The target is the regulatory protein RecX from Chloroflexota.

Target sequence: MATVTGMEVQKRNKKRVNVYLDGDYAFSLSLDDAARLRKGQVLTDGEVDTLRRIDAVSRAMDTAAHFLSYRPRSVQEVRRKLEEHDISADVVELALEKLDAMGYLDDHAFAAFWVNERSNSKPLSPKALKYELRQKGIEDPIIAEVVGESAPEDEMAYRAAHNRALRLRGSTRIDFRTKISGLLQRRGFSYSVIKSTLRQLEAELEADDPNFFSSTGEDGADMDEVND

Starting minibinder sequence: MKKNKVSFKILLSPEKEGGKTKFVEIVWLDPDTGEIKSVTLPKKKIQKFLQKLYELRKKNGKGEISSEELKELAKEVKKE

Computed backbone of the complex, before any changes:
């Protein structure tokens, strides 16, 4: 059905060969795959489809590699990324199979990375962390393992709030509590942990600097109408 | 140190017949020269490489990585 009319090694990637069918660019192949073709060879429609699929898988793997170059990814994240590029389901799954065989896909490694990254940049409650991992397509046994190995909720709450708390030097105690509790609520921490974390932070900051908090409004009774 | 953004691609290395150890070639376009550069890593080092690449992007800010930094990172991962 189609005749191989040309093959050109790519100038900037000598490991790939552009193949031309009936005068038009058709697909690119590895050196090994291109070596099985000759100029003037006639290919059936089935043979052309097979070679187009081989190229499609290679291009899908390139897309995934670029995506992976920015951070570790879950298998589901890579699958969704490839699906966004209108890549057929059978090509997506074959690309994932090859990436897995090469060591690029590892949901346990991803989950461990995610827990560690959140611990350092955006500490979350264990509940919120499990939710995020489920949204990434991580299976429950892996979630239970990596979250169970992470720091206790109260330690994570302290980490979540500590830098913000330091930047609230000079605030009233009420303003401090409002801002820190709001932060911890958004991160999914329980009310009991928020209360104990506030108590801990206030005690530590005042021990280090007895004047950490503004006294304005701290003794609200002095500002009430009764005091007038 | 900031450099031009690297376009990152991966090429499959031939799998060794009957061997357990496999290598993967990591390929990128060097934006300063327009040339394709590559390094080879053992398969078992890929996850560590990806994590260290992320950490390097984060350290540099805005996700920027130079071609020279990629080569050095691959050397570092190979030694471990």
């Amino acid at each position: 059905m189609a005749t191989v009319t040309g093959m050109e090694v790519q100038k900037r990637n000598k490991k790939r060969v552009n193949v031309y069918l009936d005068g038009d660019y058709a697909f690119s192949l590895s050196l090994d795959d291109a070596a099985r073709l000759r100029k003037g060879q006639v290919l059936t429609d089935g043979e052309v489809d097979t070679l187009r699929r081989i190229d499609a898988v290679s291009r899908a793997m390139d897309t995934a590699a670029h995506f992976l170059s920015y951070r570790p990814r879950s298998v589901q994240e890579v699958r969704r990324k490839l699906e966004e590029h209108d890549i057929s389901a059978d090509v997506v799954e074959l690309a994932l199979e090859k990436l897995d065989a090469m060591g690029y896909l590892d949901d346990h490694a991803f989950a461990a990375f995610w827990v560690n990254e959140r611990s350092n940049s955006k500490p979350l409650s264990p509940k919120a962390l499990k939710y995020e991992l489920r949204q990434k397509g991580i299976e429950d046994p892996i979630i239970a393992e990596v979250v169970g190995e992470s720091a206790p909720e109260d330690e994570m709450a302290y980490r979540a709030a500590h830098n913000r708390a330091l930047r609230l030097r000079g605030s009233t105690r009420i303003d401090f509590r409002t801002k820190i509790s709001g932060l911890l609520q958004r991160r999914g921490f329980s009310y009991s942990v928020i209360k104990s974390t506030l108590r801990q932070l206030e005690a530590e900051l005042e021990a280090d600097d007895p004047n950490f908090f503004s006294s304005t409004g701290e003794d609200g009774a002095d500002m009430d109408e009764v005091n007038d | 140190m900031k450099k031009n953004k690297v376009s990152f691609k991966i090429l499959l290395s031939p799998e060794k017949e009957g061997g357990k150890t496999k290598f993967v070639e990591i390929v990128w376009l060097d934006p300063d020269t327009g040339e394709i550069k590559s390094v080879t890593l053992p398969k078992k080092k890929i996850q560590k490489f990806l994590q260290k690449l992320y950490e390097l992007r984060k350290k540099n800010g805005k996700g920027e990585i130079s071609s020279e930094e990629l080569k050095e990172l691959a050397k570092e991962v190979k030694k471990e």

All structures and outcomes described here are computed predictions, plausible but untested by experiment.

## Mutant 1: K5F and Q47H

With K5F and Q47H in the binder, predicted affinity falls. The helix residue Q47 hydrogen bonds to the backbone of target G103 and Y104, whereas histidine rests against target P72 and A109 without those bonds. In a binder loop, F5 gains a contact with target H66. The lost hydrogen bonds may outweigh that gain, though neither mutation is tested alone.

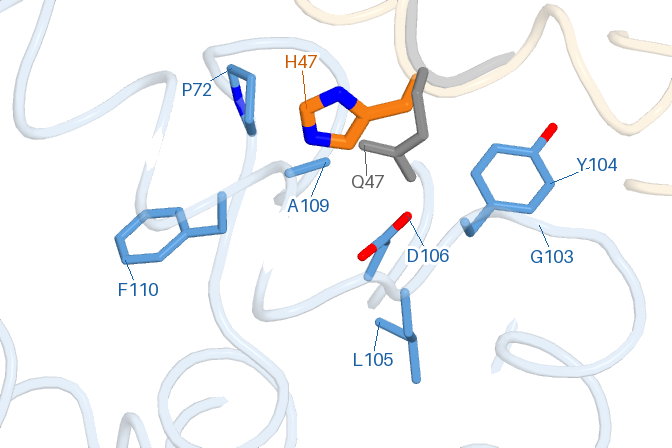
Q47H near target P72, G103, Y104 and A109, with the old side chain gray, the new one orange and target residues blue. In every panel, a dashed line is a polar contact in that particular model; the text follows the consensus of the predictions, so the two can differ.

## Mutant 2: T21V and I36T

T21V and I36T raise predicted affinity over the starting design, making this the running best. Both sit on binder strands. T21 has no steady partner, while valine reaches the hydrophobic side chain of target M102. I36 only leans on target R12, while threonine brings a hydroxyl and hydrogen bonds to that residue's backbone. Either change could account for the gain, and both are carried forward.

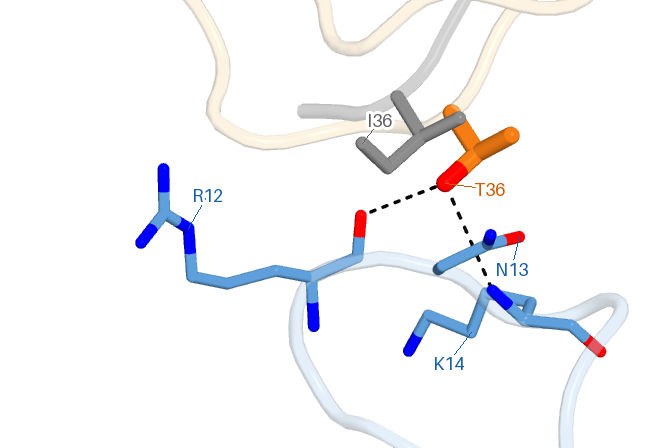
I36T beside target R12, N13 and K14.

## Mutant 3: L11A and Q47N

Computed binding goes down with L11A and Q47N. The strand residue L11 lies against target N13 and D62, but alanine only grazes D62. Asparagine keeps the amide of Q47 on an arm one carbon shorter, apparently too short to hydrogen bond to target G103 and Y104. Both mutations seem to cost reach.

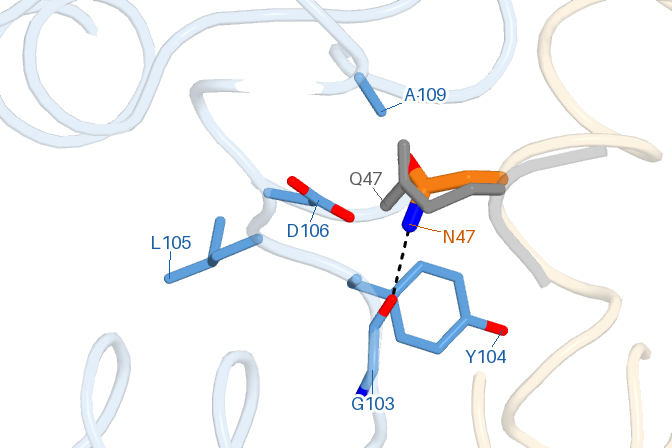
Q47N with the target loop from G103 to D106, and A109.

## Mutant 4: L29I and L50Q

L29I with L50Q leaves predicted affinity about level, so neither is kept. At strand position 29, isoleucine touches target R12 just as leucine does. On the binder helix, L50 contacts target L68 and Y104, and glutamine retains only Y104. This suggests that position 50 can accept a flexible polar side chain and do without the L68 contact.

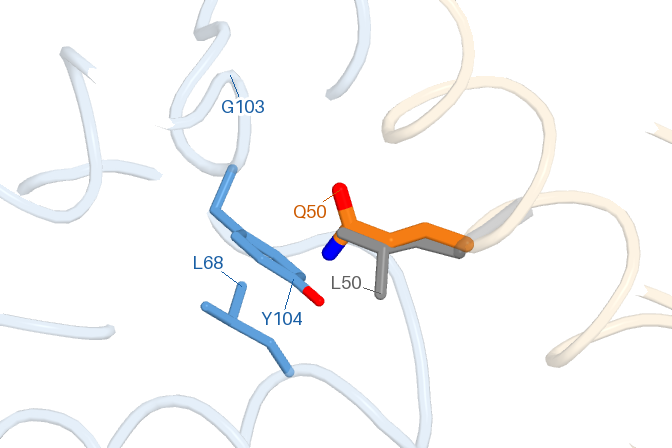
L50Q among target L68, G103 and Y104.

## Mutant 5: G34W and L50Y

Pairing G34W with L50Y sends computed binding sharply down. Tryptophan adds a contact with target R12 where the strand's glycine has none, and tyrosine keeps both of leucine's partners, target L68 and Y104. The contacts therefore don't explain the drop. Large rings may be hard to accommodate here, or the binder fold may need glycine's backbone freedom.

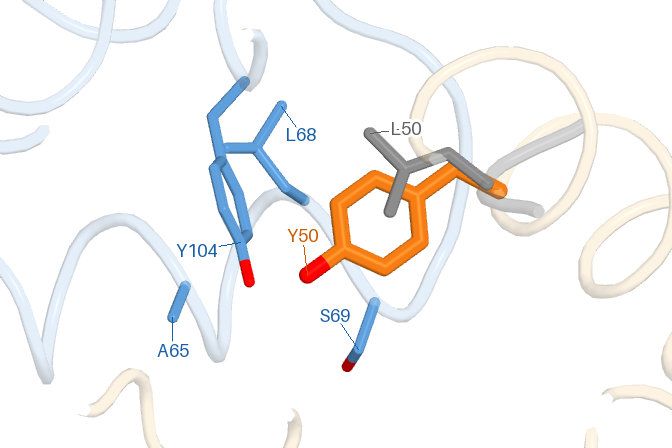
L50Y facing target A65, L68, S69 and Y104.

## Mutant 6: I10Y and Q47M

Predicted affinity hardly moves with I10Y and Q47M, and the running best stands. Loop position 10 trades target S69 for N13, R16 and D62. Methionine gives up the backbone hydrogen bonds of Q47 but lies along target P72, L105, D106 and A109. Those bonds appear dispensable in this combination, perhaps because wider packing at one or both positions compensates.

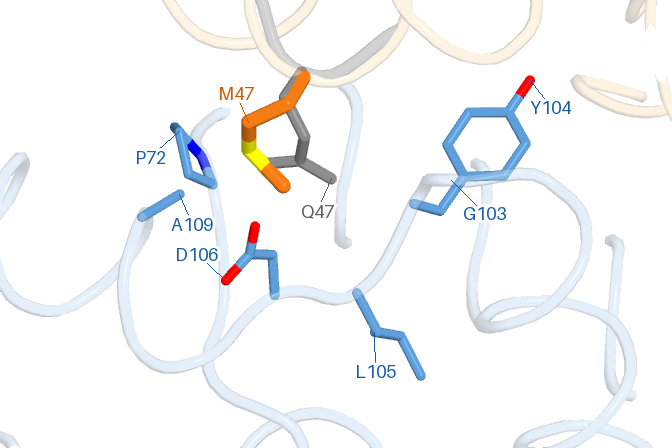
Q47M alongside target P72, L105, D106 and A109.

## Mutant 7: K43I and R57Y

K43I and R57Y make predicted affinity fall steeply. In the running best, these helix residues both hydrogen bond to the target backbone: K43 at A101, and R57 at S69, whose side chain it also bonds to. Isoleucine has no side-chain donor, and tyrosine presents its donor very differently from arginine. The mutant cannot be placed reliably on the target, so the loss of these anchors is only an inference.

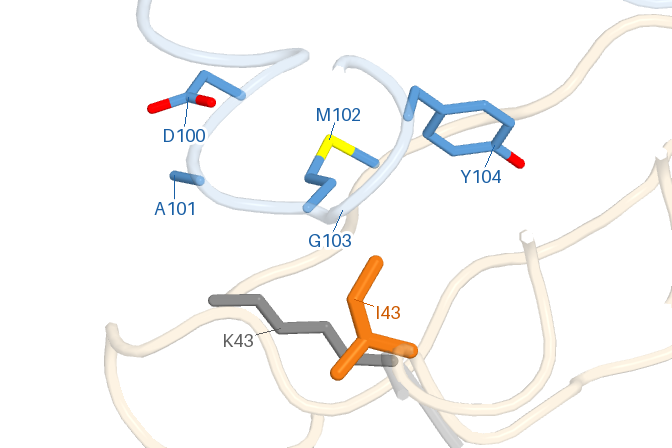
K43I laid onto the earlier design's pose, by target D100 through Y104.

## Mutant 8: L11F and L12F

Computed binding is essentially unchanged by L11F and L12F, which are not retained. On the binder's first strand, F11 keeps target D62 but loses N13, while F12 keeps target A65 and Y104 but loses M61 and M102. The rings seem to be acceptable hydrophobic substitutes, though their extra size finds no new partners.

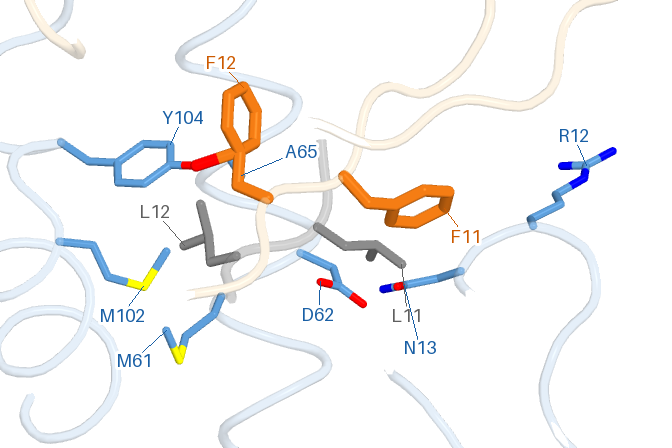
L11F and L12F near target N13, M61, D62, A65, M102 and Y104.

## Mutant 9: T36I and R57D

The reversion T36I, together with R57D, brings a large fall in predicted affinity. No trustworthy bound arrangement emerges, so the new contacts are unknown. Isoleucine removes the hydroxyl that bonds to the backbone of target R12. Aspartate is short and negative, and cannot donate the hydrogen bond that R57 gives the backbone of target S69. Losing both attachments at once is a plausible cause.

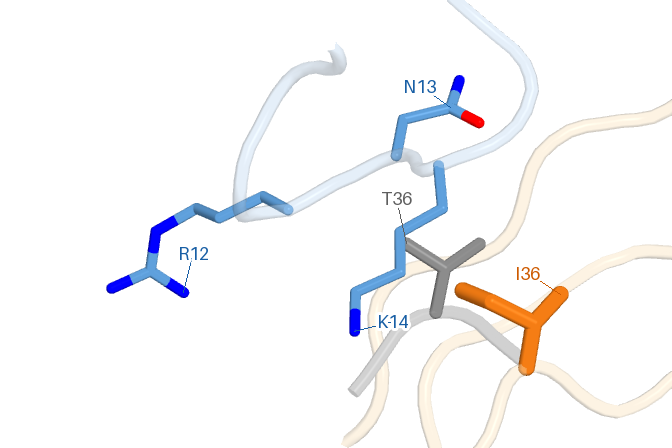
T36I next to target R12, N13 and K14.

## Mutant 10: I26V and Q47R

Computed binding goes far down with I26V and Q47R. The strand residue I26 only brushes target Y104, and valine has no steady contact. Arginine forms a salt bridge with target D106 but drops glutamine's bonds to the G103 and Y104 backbone. Binder L12 also comes away from target A65 and Y104. The new charge pair seems a poor exchange, although the smaller valine could also loosen the binder's own core.

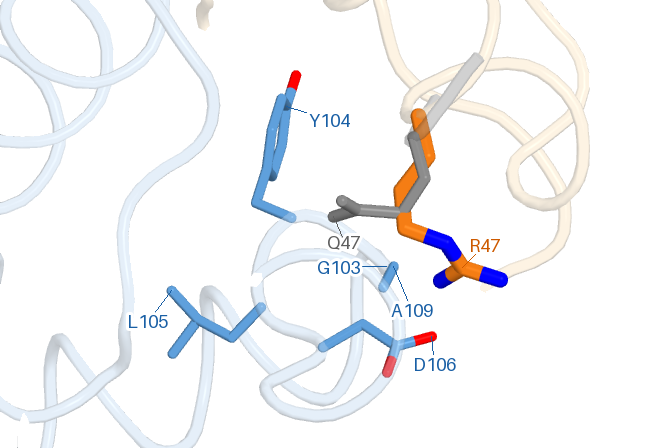
Q47R with target G103, Y104, D106 and A109.

## Mutant 11: I46P and R57M

With I46P and R57M, predicted affinity falls heavily. I46 normally sits against target G103 and Y104, and a proline here is likely to distort the binder helix. Methionine has much of arginine's length but cannot reproduce its hydrogen bonds to target S69. Both explanations rest on general chemistry, since the mutant's position on the target is too uncertain to interpret.

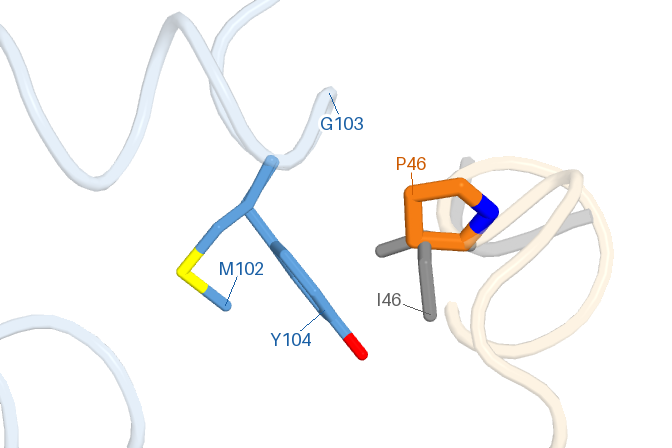
I46P beside target M102, G103 and Y104.

## Mutant 12: K9P and L53Q

Computed binding goes up with K9P and L53Q, and both join the running best. The loop residue K9 barely reaches target H66, and proline has no steady partner. On the helix, glutamine touches target S69 as leucine does. Elsewhere, binder V21 gains target A101 while binder I10 loses target S69. These small shifts don't explain the improvement. Proline may stiffen the loop, or glutamine may better suit its polar neighbor.

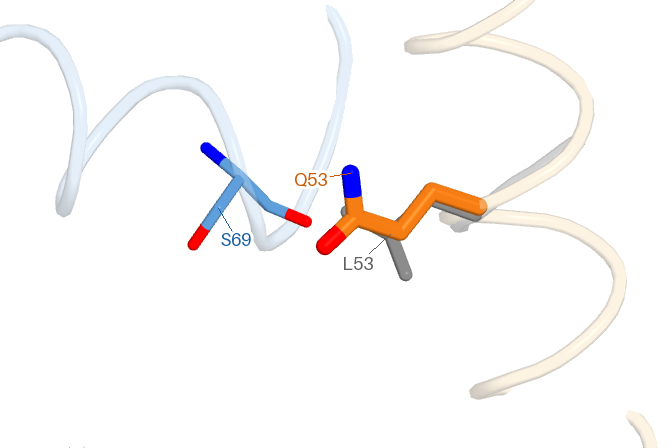
L53Q next to target S69.

## Mutant 13: V21W and I46Y

V21W plus I46Y lowers predicted affinity greatly. Tryptophan reaches the same target residues as valine, A101 and M102, while tyrosine keeps target Y104 but loses G103. The binder shifts, and its L12 gives up packing against target A65, M102 and Y104 for a backbone hydrogen bond to Y104. The added bulk probably pushes the binder out of its earlier fit.

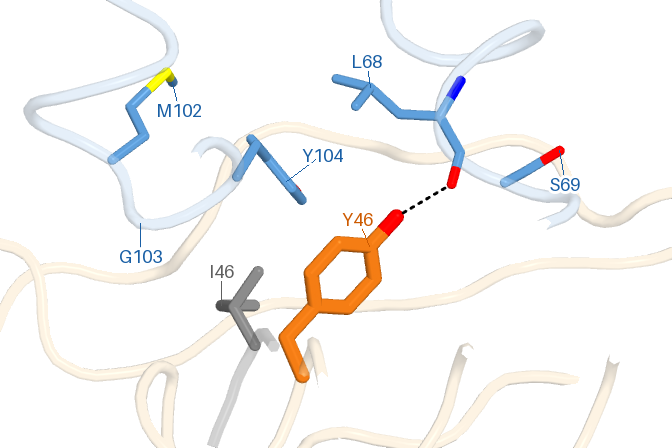
I46Y among target L68, S69, M102, G103 and Y104.

## Mutant 14: L12I and Q53R

L12I and Q53R take computed binding down. Leucine fits against target A65, M102 and Y104, but isoleucine, which branches closer to the backbone, holds none of them steadily. Arginine at 53 still touches target S69, although binder R57 loses its bond to that residue's backbone. Shape may matter as much as hydrophobicity at position 12, but the disturbed hydrogen bond could also contribute.

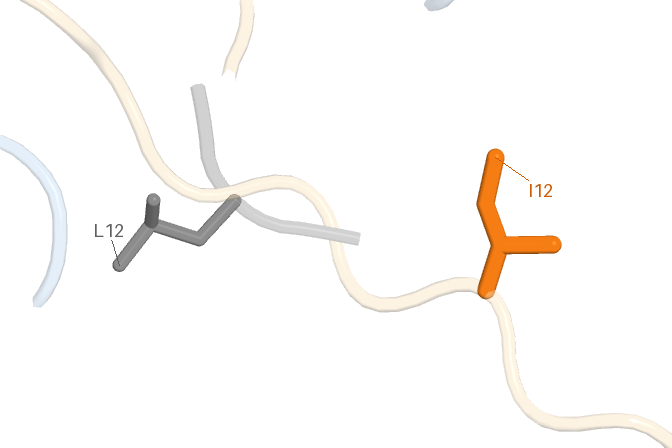
L12I with the old binder laid onto the new pose and no target residue near enough to draw.

## Mutant 15: T36K and Q47M

Predicted affinity falls a long way with T36K and Q47M. In the running best, T36 now hydrogen bonds to the backbone of target K14. Lysine finds no steady contact, possibly because this target loop is already positively charged. Methionine makes the same contacts as in mutant 6, where predicted affinity holds. That casts suspicion on T36K, though the background differs and I10Y may have masked a cost of methionine there.

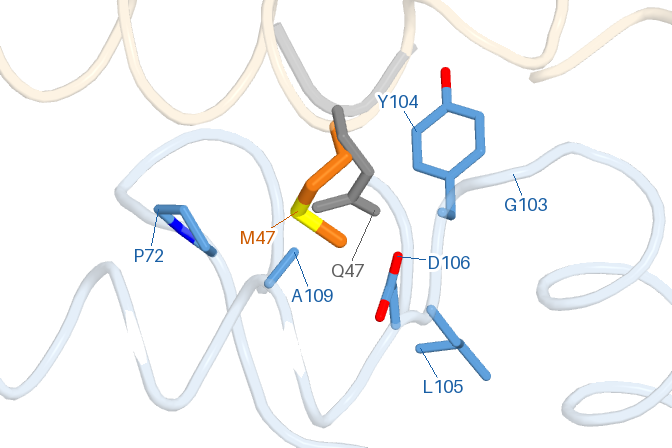
Q47M near target P72, G103 through D106, and A109.

## Mutant 16: I46T and Q47I

Combining I46T and Q47I drives computed binding far down. Threonine keeps target Y104 but loses G103. Isoleucine at 47 touches both without glutamine's hydrogen bonds. Packing also disappears along the helix, between binder K43, Q53 and Y54 and target G103, S69 and E117 respectively, which suggests that the whole helix sits less snugly.

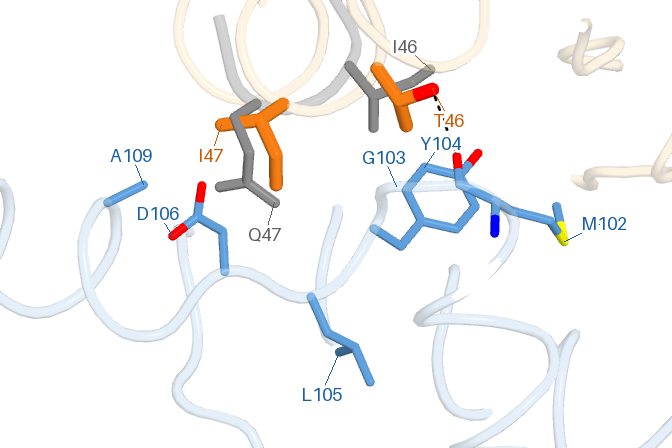
I46T and Q47I facing target M102 through D106, and A109.

## Mutant 17: I10E and R57D

After I10E and R57D, predicted affinity falls. I10 rests on target A65, whereas glutamate only skims target R16 and D62. Aspartate loses both arginine's backbone bond to target S69 and its contact with Y70. Neither acid finds a firm replacement partner, so both may contribute.

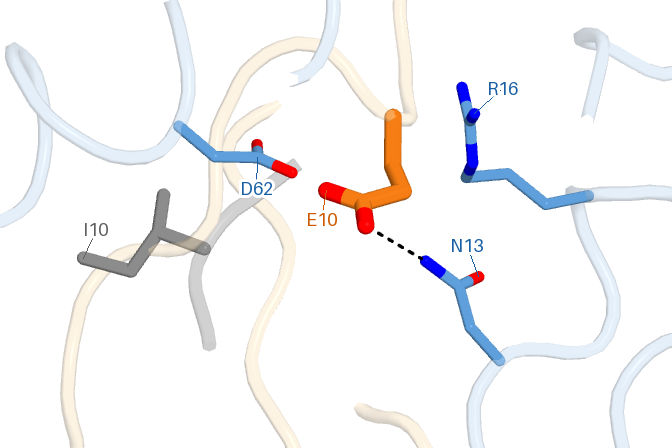
I10E near target N13, R16 and D62, with the old binder laid onto the new pose.

## Mutant 18: V27G and L29F

V27G and L29F leave computed binding about where it was, and neither is adopted. Glycine removes valine's contact with target K15, while phenylalanine preserves leucine's contact with target R12. This part of the binder's second strand looks tolerant, unless the two effects cancel.

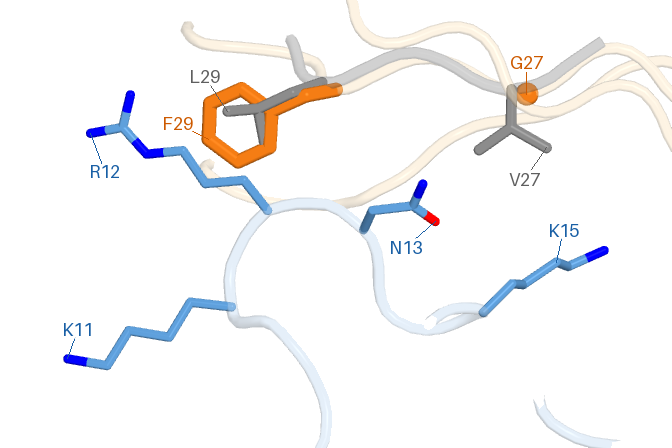
V27G and L29F by target K11, R12, N13 and K15.

## What the predictions favor against RecX

The best design overall is mutant 12, carrying K9P, T21V, I36T and L53Q. Its predicted affinity is far above that of the start, and its interface is modelled with confidence.

Final sequence: MKKNKVSFPILLSPEKEGGKVKFVEIVWLDPDTGETKSVTLPKKKIQKFLQKQYELRKKNGKGEISSEELKELAKEVKKE

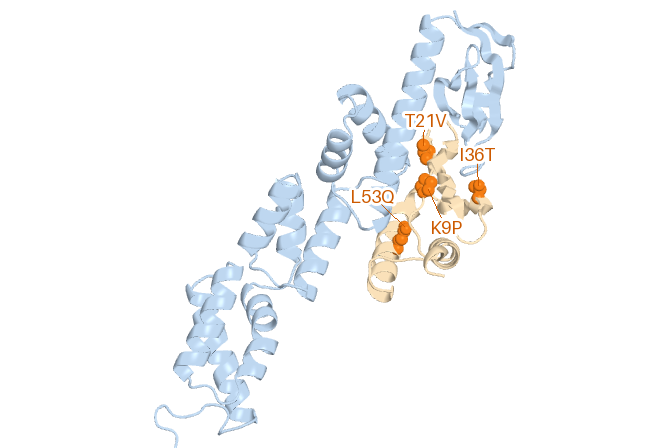
The final complex, with the target pale blue, the binder pale orange and side chains that differ from the start as orange spheres.

The predictions favor a binder helix whose long polar side chains hydrogen bond to the target backbone: K43 to target A101, Q47 to target G103 and Y104, and R57 to target S69. Methionine is the only replacement at 47 that breaks even, and only alongside I10Y. Binder Y54 and K58 add a hydrogen bond and a salt bridge to target E117, though neither position is varied.

Around target A65, M102 and Y104, medium-sized hydrophobic side chains are favored: leucine at binder position 12, where phenylalanine also appears tolerated, valine at 21 and isoleucine at 46. Beside the basic target loop from R12 to K15, the preference at binder position 36 is threonine, with a hydroxyl for the backbone. Proline at 9 and glutamine at 53 help as a pair, for unclear reasons.

Because the mutations come in pairs, individual blame is uncertain. Still, the predictions argue against large aromatics at 21 and 46 or at 34 and 50, proline within the helix, isoleucine at 12, lysine at 36, and giving up the backbone-bonding side chains at 43, 47 and 57.